# Designing a nanobody against a Zixibacteria helix-hairpin-helix protein

The target is a helix-hairpin-helix DNA-binding motif class 1 domain-containing protein from unclassified candidate division Zixibacteria, possibly just one domain of it.

Target sequence: MSNSQNENRSQDPEFRTSSIHQNPRKKKIDLNSASASELQLLPQIGPALSQRIIDYRKTKGKFQKIEDLMKVSGIGPKTFEKIKDLIIVK

Starting nanobody (numbered sequentially, not by an antibody scheme): EVQLAESGGGLVEPGGSLRLSCAASGRTDNIKLMGWGRQAPGKQRELVATIFSDGDTYYVDSVKGRFTISRDNAKNTVYLQMNSLKPEDTAVYYCNAIRLINSENIEFSWGQGTQVTVSS

In silico complex, binder last:
């Protein structure tokens, strides 16, 4: 029966919405550092295209803007428009 | 965070059909896309089908014409209708969702997976 001074009504819910999300926030997928498996989270980017992205940044240098993704063979404007909200260049 | 619950996997004969379901719950605002990936033994996980919030869909070539992704907006549920199943479709199928958080952040979520076995 012990509940003493803790009845202080600090059960207020605003604190709940903040303290509960331990959910894994993730930055958008960085074209310059993402692994092949991370790149494959992007729709239309399978194992072959993910490896081409990695090969591009190793041989041609880091991406300077997200639109540079379209320089990778096999990635055109339709694919880019679908994934541009999911990617970033750091 | 968004929670994803898959169902509908099982054992079918080649040529058969299955329908997978994935219900999203929890923080479902700003979901950009939902979809399905699969992982066969000894292989990497691959995305299979995606439905975007605007209704557009995408399929990998190996399933085009056989698989159809659809969405029931009222239930926050996506389905994968799999027809003309082949043994090479055998895999654990995972539902996924990407939710946009802000200009720099997104949330990737995967379900626990449901086994599909196509056995001749």
């Amino acid at each position: 029966m012990s509940n003493s001074q803790n009845e202080n009504r600090s059960q207020d819910p605003e604190f709940r919405t903040s303290s509960i999300h331990q959910n894994p926030r993730k930055k958008k997928i960085d074209l310059n550092s993402a692994s092949a498996s991370e790149l494959q989270l992007l729709p239309q980017i399978g194992p072959a295209l993910s490896q081409r992205i990695i090969d591009y940044r190793k041989t041609k240098g880091k991406f300077q803007k997200i639109e540079d993704l379209m320089k990778v063979s096999g990635i055109g404007p339709k694919t880019f428009e679908k994934i541009k909200d999911l990617i970033i260049v750091k | 965070e968004v929670q994803l619950a898959e169902s509908g996997g099982g054992l079918v004969e080649p040529g058969g059909s299955l329908r997978l379901s994935c219900a999203a719950s929890g923080r479902t605002d700003n979901i950009k896309l939902m979809g399905w990936g699969r992982q066969a033994p000894g292989k990497q996980r691959e995305l299979v089908a995606t439905i975007f919030s605007d209704g557009d869909t995408y399929y990998v070539d190996s399933v085009k014409g056989r698989f159809t992704i659809s969405r029931d907006n009222a239930k926050n549920t996506v389905y994968l209708q799999m027809n003309s199943l082949k043994p090479e479709d055998t895999a654990v199928y995972y539902c996924n969702a990407i939710r946009l958080i802000n200009s720099e952040n997104i949330e990737f979520s995967w379900g626990q997976g449901t086994q599909v076995t196509v056995s001749s």

All structures and binding effects here are computed rather than measured, so they could be mistaken.

## Variant 1: Y58Q + S103M + N105M + F108W

In this variant, the predicted interaction with the target is weakened. In CDR3, M105 spreads across target R25, K26 and K27, and M103 keeps the backbone hydrogen bond to target K28. W108 holds on to target L41 but trades I29 for K26 and a backbone bond with P24. In CDR2, Q58 still meets target Q44.

The binder also settles differently, bringing its R99 near target R25. That pairing of positive charges may contribute, but no single edit can be blamed. The starting design remains the baseline.

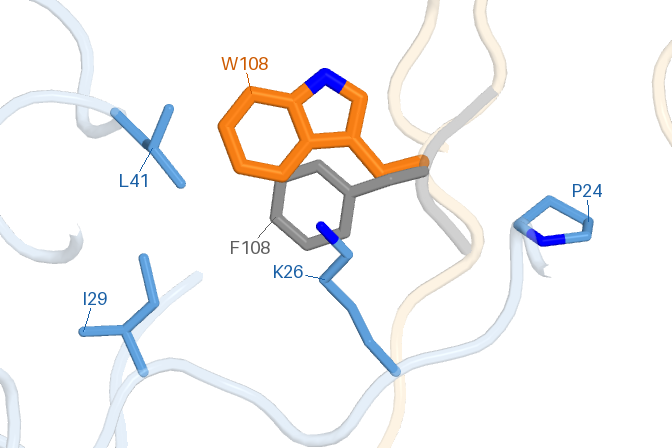
F108W near target P24, K26, I29 and L41, with the old binder laid onto the new pose (old side chain gray, new one orange, target residues blue). These views use one predicted model apiece and draw its polar contacts as dashes; a bond that most other predictions lack is treated as absent in the text.

## Variant 2: F52G

For F52G, we'd expect binding to be much weaker than the baseline's. The CDR2 phenylalanine lies against target P43 and K82, and with glycine there the complex can no longer be modelled reliably. Aromatic rings pair well with proline and with the hydrocarbon stem of lysine, so this edit probably removes a central support. F52 stays.

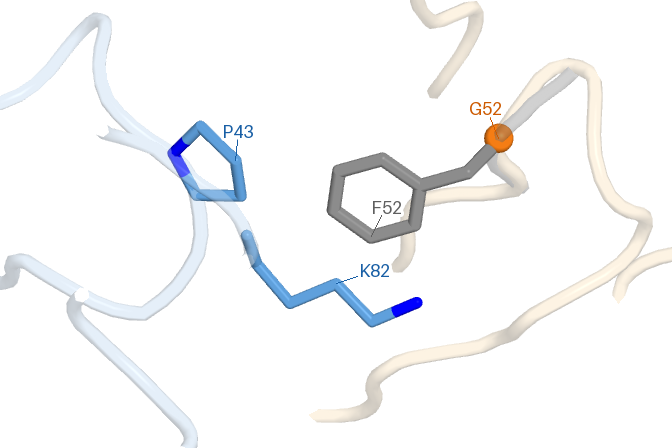
F52G beside target P43 and K82, with the variant laid onto the earlier design's pose.

## Variant 3: Y58D + L100V + N102V + S103A

This variant behaves as a compromised binder in the prediction. D58 keeps contact with target Q44 and adds a hydrogen bond to it, but gives up the aromatic surface. In CDR3, V100 only grazes target D85 and L86, as leucine did, and V102 loses a faint contact with target R25 and K28. A103 retains the backbone bond to target K28. A new hydrogen bond does not guarantee a better design, and the baseline stands.

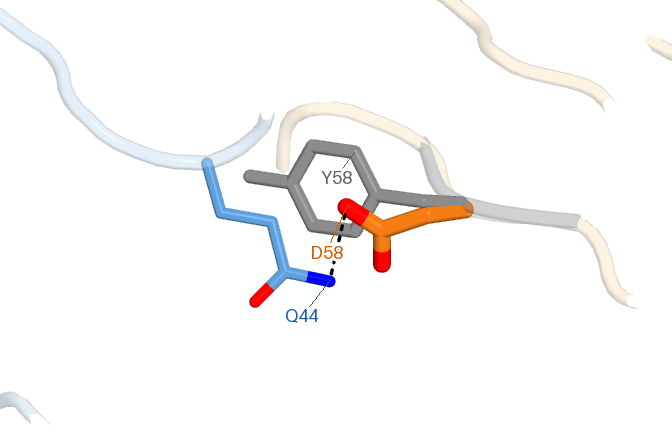
Y58D next to target Q44, with the old binder laid onto the new pose.

## Variant 4: K32Y + Y58W

Together, these edits increase the binder's predicted affinity. K32 in CDR1 formed a salt bridge with target D85. Y32 instead rests against target K82 and L86 and hydrogen-bonds to the K82 backbone, while W58 takes over the contact with target Q44.

An exposed salt bridge is often worth little because water competes for both charges, so a ring that covers nonpolar surface may be a good trade. The two contributions can't be separated, and both edits enter the baseline.

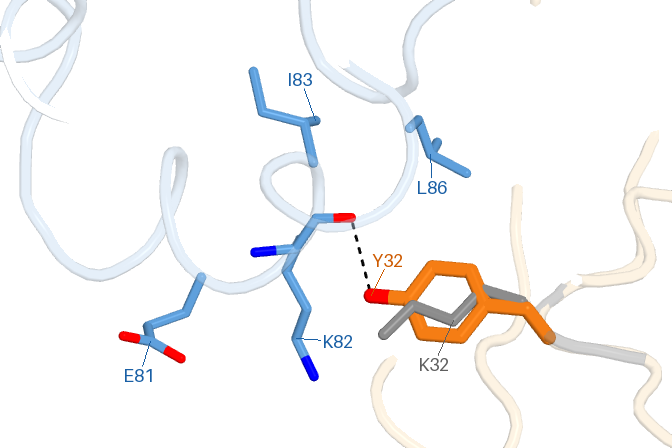
K32Y among target E81, K82, I83 and L86, with the old binder laid onto the new pose.

## Variant 5: T50L + S103F

Once T50L + S103F is introduced, the modelled interaction weakens. In CDR2, L50 sits more fully against target P43 than threonine did, and F103 keeps the backbone bond to target K28. The contacts don't explain the decline, though the new phenylalanine finds nothing to cover. Neither edit is kept.

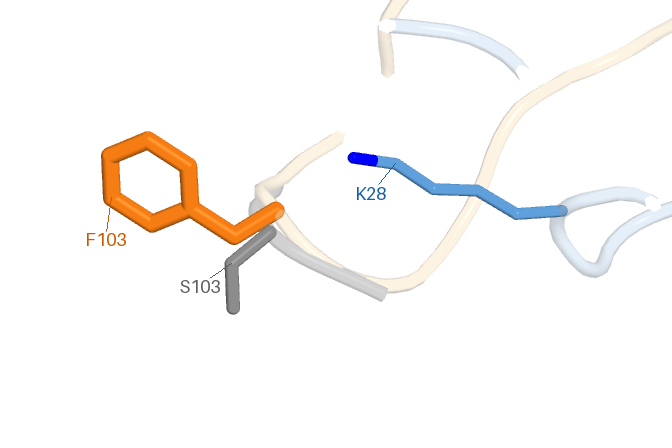
S103F beside target K28.

## Variant 6: L100I

The calculation for L100I suggests better binding to the target. Leucine leaned on target D85, whereas isoleucine reaches target L86, a more natural partner for a hydrophobic side chain. That match plausibly outweighs the loss of the backbone bond between binder E104 and target K28. Even a swap between isomers can matter, and I100 joins the baseline.

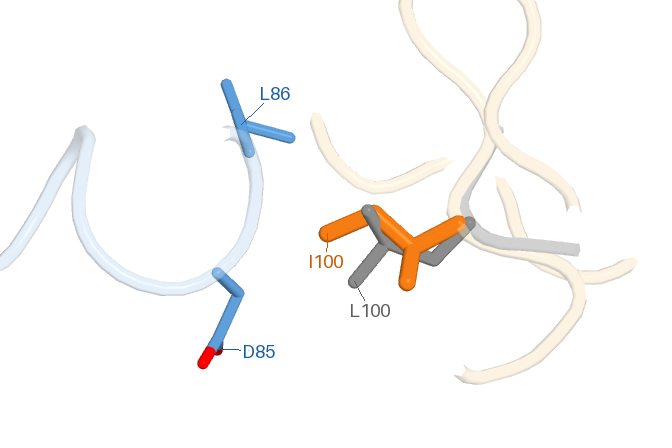
L100I alongside target D85 and L86.

## Variant 7: F52L + I106Y + E107M + S109L

Here the predicted interaction is greatly weakened, and no dependable docking arrangement emerges. In the baseline, F52 covers target P43 and K82. In CDR3, I106 pairs its backbone with target K26 and touches K28 and L86, E107 contacts target P24 and forms a salt bridge with K26, and S109 merely skims target P24. The edits disturb both loops at once, so the cause is unresolved and none is kept.

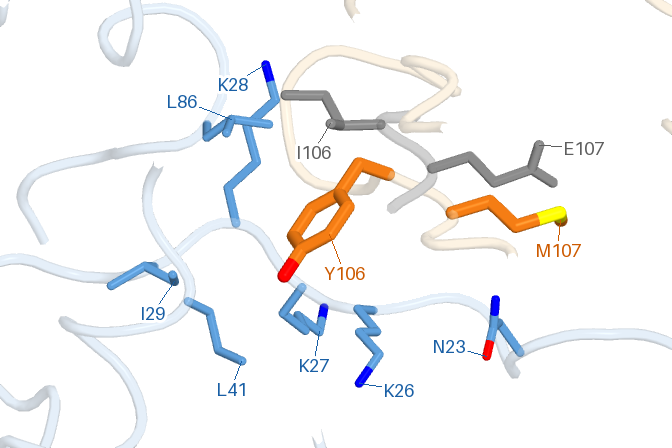
I106Y and E107M with target N23, K26, K27, K28, I29, L41 and L86.

## Variant 8: S53N + N102S + N105D + F108L

For this variant, we'd expect stronger binding than the baseline's. D105 forms a salt bridge with target K27, where asparagine only brushed K26, and S102 gains a backbone hydrogen bond to target K28. L108 keeps target L41, gives up I29, and now pairs its backbone with target R25. N53 in CDR2, like the serine before it, has no lasting contact.

Elsewhere, binder Y32, L47 and T50 gain contact with target L86, L41 and P43 respectively, while binder I106 leaves target L86. An acidic residue suits this lysine-rich loop, and the smaller leucine may let the binder seat better. All four edits are carried forward.

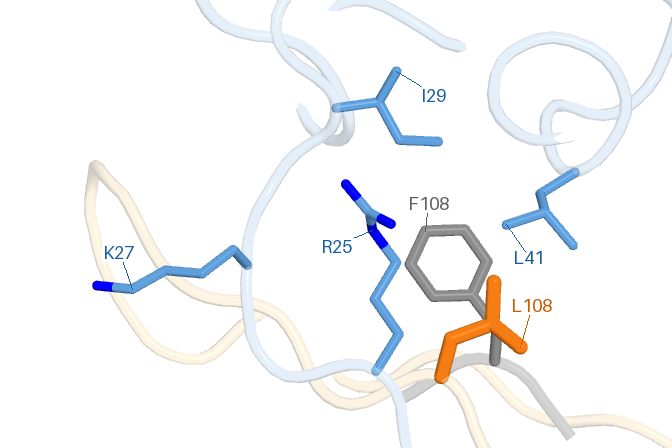
F108L with target R25, K27, I29 and L41.

## Variant 9: L33W + I106E

This variant is predicted to be a severely compromised binder, with no trustworthy placement on the target. L33 in CDR1 sat against target P43, and I106 lay along target K27 and K28 while pairing its backbone with K26. Tryptophan may crowd the proline. Glutamate looks attractive beside lysines, but may be a poor replacement for a side chain that covers their nonpolar stems. Either edit could be responsible, and both are dropped.

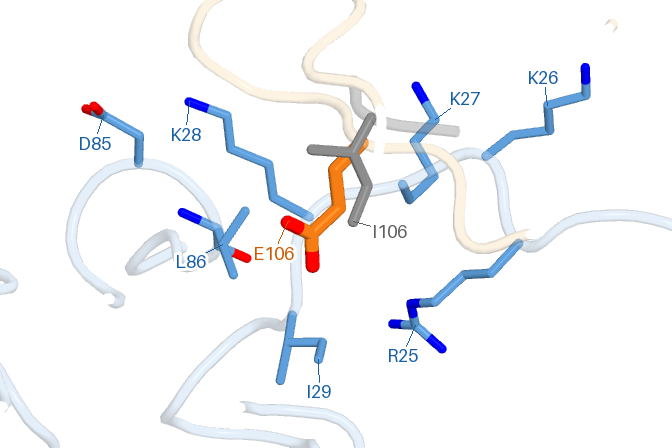
I106E with target R25, K26, K27, K28, I29, D85 and L86, the variant laid onto the earlier design's pose.

## Variant 10: F52L + I100L + I106M + L108N

These edits sharply decrease the predicted affinity. L52 keeps target K82 but loses P43, and L100 makes only glancing contact with target K28, D85 and L86. M106 retains target K28 and the backbone bond to K26, but loses K27. N108 leaves target L41, and its backbone partner changes from R25 to P24.

As the binder moves, its T50 loses target P43, its Y32 slides from target K82 to D85, and its E1 loses a salt bridge with target K26. The widespread loss of nonpolar contact is a likely explanation. The baseline is unchanged.

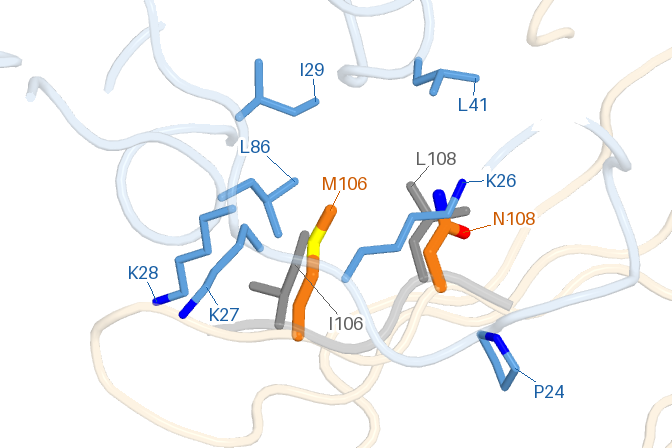
I106M and L108N with target P24, K26, K27, K28, I29, L41 and L86.

## Variant 11: L108V

Once L108V is introduced, the predicted interaction weakens. Valine hardly reaches target L41, and the backbone bond with target R25 disappears. Binder E1 loses target P24 and K26, and binder S102 loses its bond to target K28. A new salt bridge from binder E104 to target K27 does not compensate. Valine appears too short for this spot, so L108 stays.

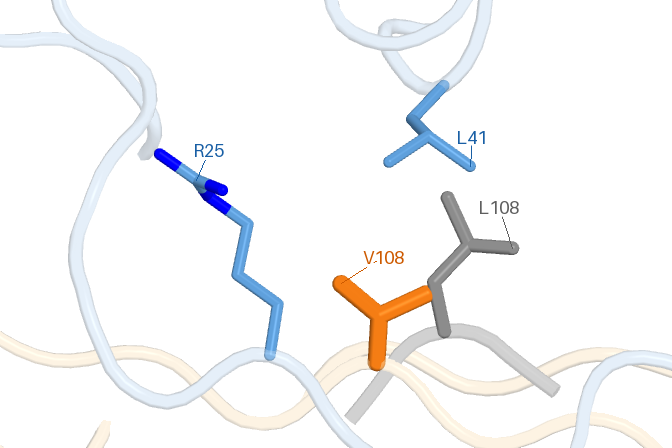
L108V near target R25 and L41.

## Variant 12: L33F + T50W + D56E + E104Q

Modelling this variant suggests far poorer binding, and it yields no convincing complex. L33 and T50 both touched target P43, so enlarging them together may overfill that space. In CDR2, D56 lay against target K82 and formed a salt bridge with it, while in CDR3, E104 touched target I88 and paired its backbone with K28. Those two edits are chemically milder but can't be cleared. The baseline holds.

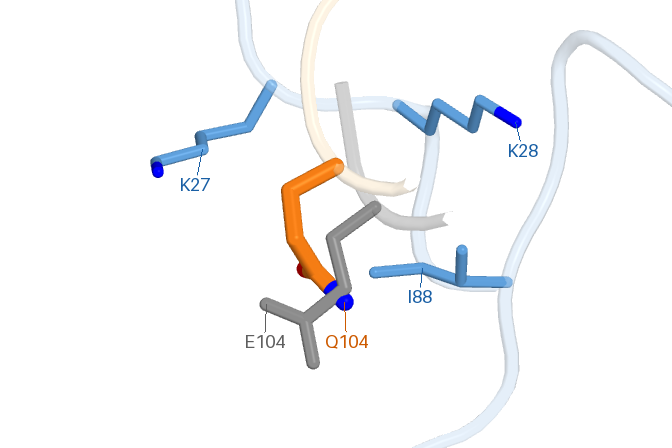
E104Q with target K27, K28 and I88.

## Variant 13: L33W + F52Y + D56H + I100L

In this variant, the predicted interaction is drastically weakened, again without a reliable bound structure. W33 and Y52 add bulk where the original residues met target P43. H56 removes a negative charge that paired with target K82, and L100 undoes the isoleucine that contacted target D85 and L86. Crowding and lost charge pairing are both plausible causes, and nothing is carried forward.

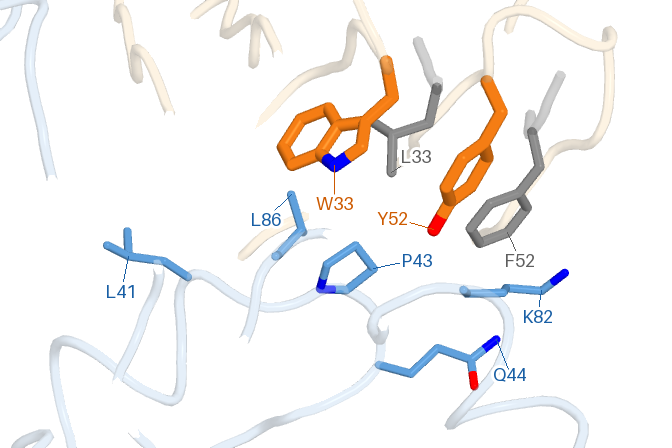
F52Y and L33W with target L41, P43, Q44, K82 and L86.

## Variant 14: L108F

For L108F, we'd expect weaker binding than the baseline's. The ring keeps target L41 and the backbone bond with R25, and adds contact with R25 and I29. However, the whole binder repositions. Its L47 gains target P43 and its I106 gains L86, but its Y32 loses target K82 and L86, and its E1 loses the K26 salt bridge.

Extra local contact seems to come at the expense of the overall fit. Leucine is kept, having now outperformed both a smaller and a larger residue in single edits.

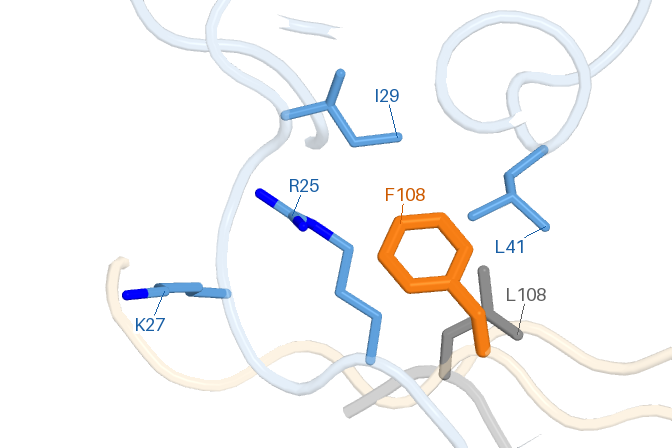
L108F with target R25, K27, I29 and L41.

## Variant 15: S103D + I106W

This variant behaves as a poorer binder in the model. D103 keeps the backbone bond to target K28 but forms no salt bridge. W106 preserves the backbone pairing with target K26, touches K26, I29 and L86, and hydrogen-bonds to the K27 backbone, while giving up contact with K28.

The binder shifts, adding CDR3 contacts with target P24 and R25. Meanwhile, binder E1, Y32 and L47 lose their contacts with target K26, L86 and L41 respectively. Bulk may again be displacing the binder, though the tryptophan isn't tested alone. Neither edit is kept.

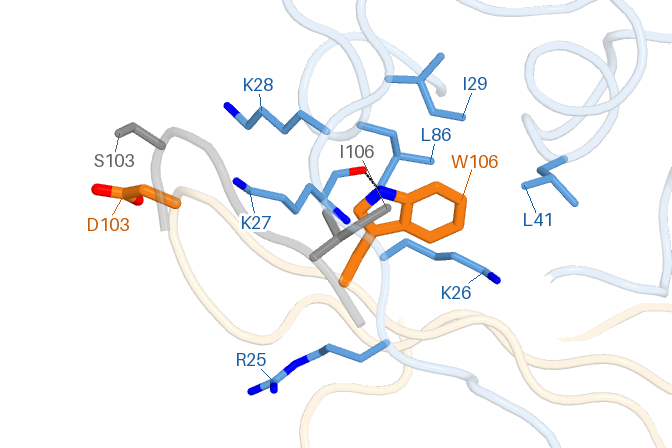
I106W and S103D with target R25, K26, K27, K28, I29, L41 and L86.

## Variant 16: I106S

The I106S edit greatly decreases the predicted affinity, leaving no credible binding arrangement. Serine could in principle make the same backbone bond with target K26, but it can't cover target K27 and K28 as isoleucine does. This suggests that the side chain helps hold CDR3 against the target's loop. I106 stays.

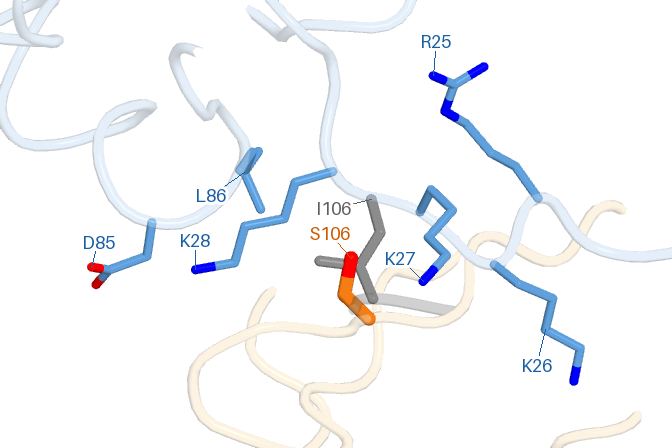
I106S with target R25, K26, K27, K28, D85 and L86, the variant laid onto the earlier design's pose.

## The resulting design and what the target wants

The best design is variant 8, which carries K32Y + S53N + Y58W + L100I + N102S + N105D + F108L. Its interface is modelled with confidence, and it is predicted to bind far better than the starting nanobody.

Final sequence: EVQLAESGGGLVEPGGSLRLSCAASGRTDNIYLMGWGRQAPGKQRELVATIFNDGDTWYVDSVKGRFTISRDNAKNTVYLQMNSLKPEDTAVYYCNAIRIISSEDIELSWGQGTQVTVSS

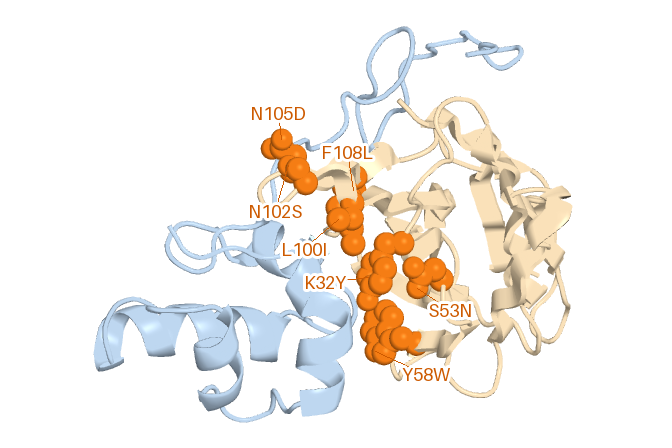
The whole final complex, with the target pale blue, the binder pale orange and the side chains that differ from the start as orange spheres.

Around target P43 and K82, the predictions favor phenylalanine at binder position 52, modest side chains at 33 and 50, and aspartates at 54 and 56 to pair with the lysine. Nearby, they favor Y32 against target K82 and L86, W58 against target Q44, and I100 against target D85 and L86.

Along the target's basic R25–K28 loop, they favor a CDR3 that makes backbone hydrogen bonds, with acidic D105 and E107 pairing with target K27 and K26. That loop also needs medium-sized hydrophobic residues: isoleucine at binder position 106, and leucine at 108 to reach target L41.

The clearest evidence comes from the single edits at binder positions 52, 100, 106 and 108, while the other preferences rest on grouped edits or modelled contacts. The predictions argue against stripping the side chain from 52 or 106, going smaller or larger at 108 and, less certainly, adding bulk at 106 or around target P43. More contact at one residue is little help if it costs the fit elsewhere.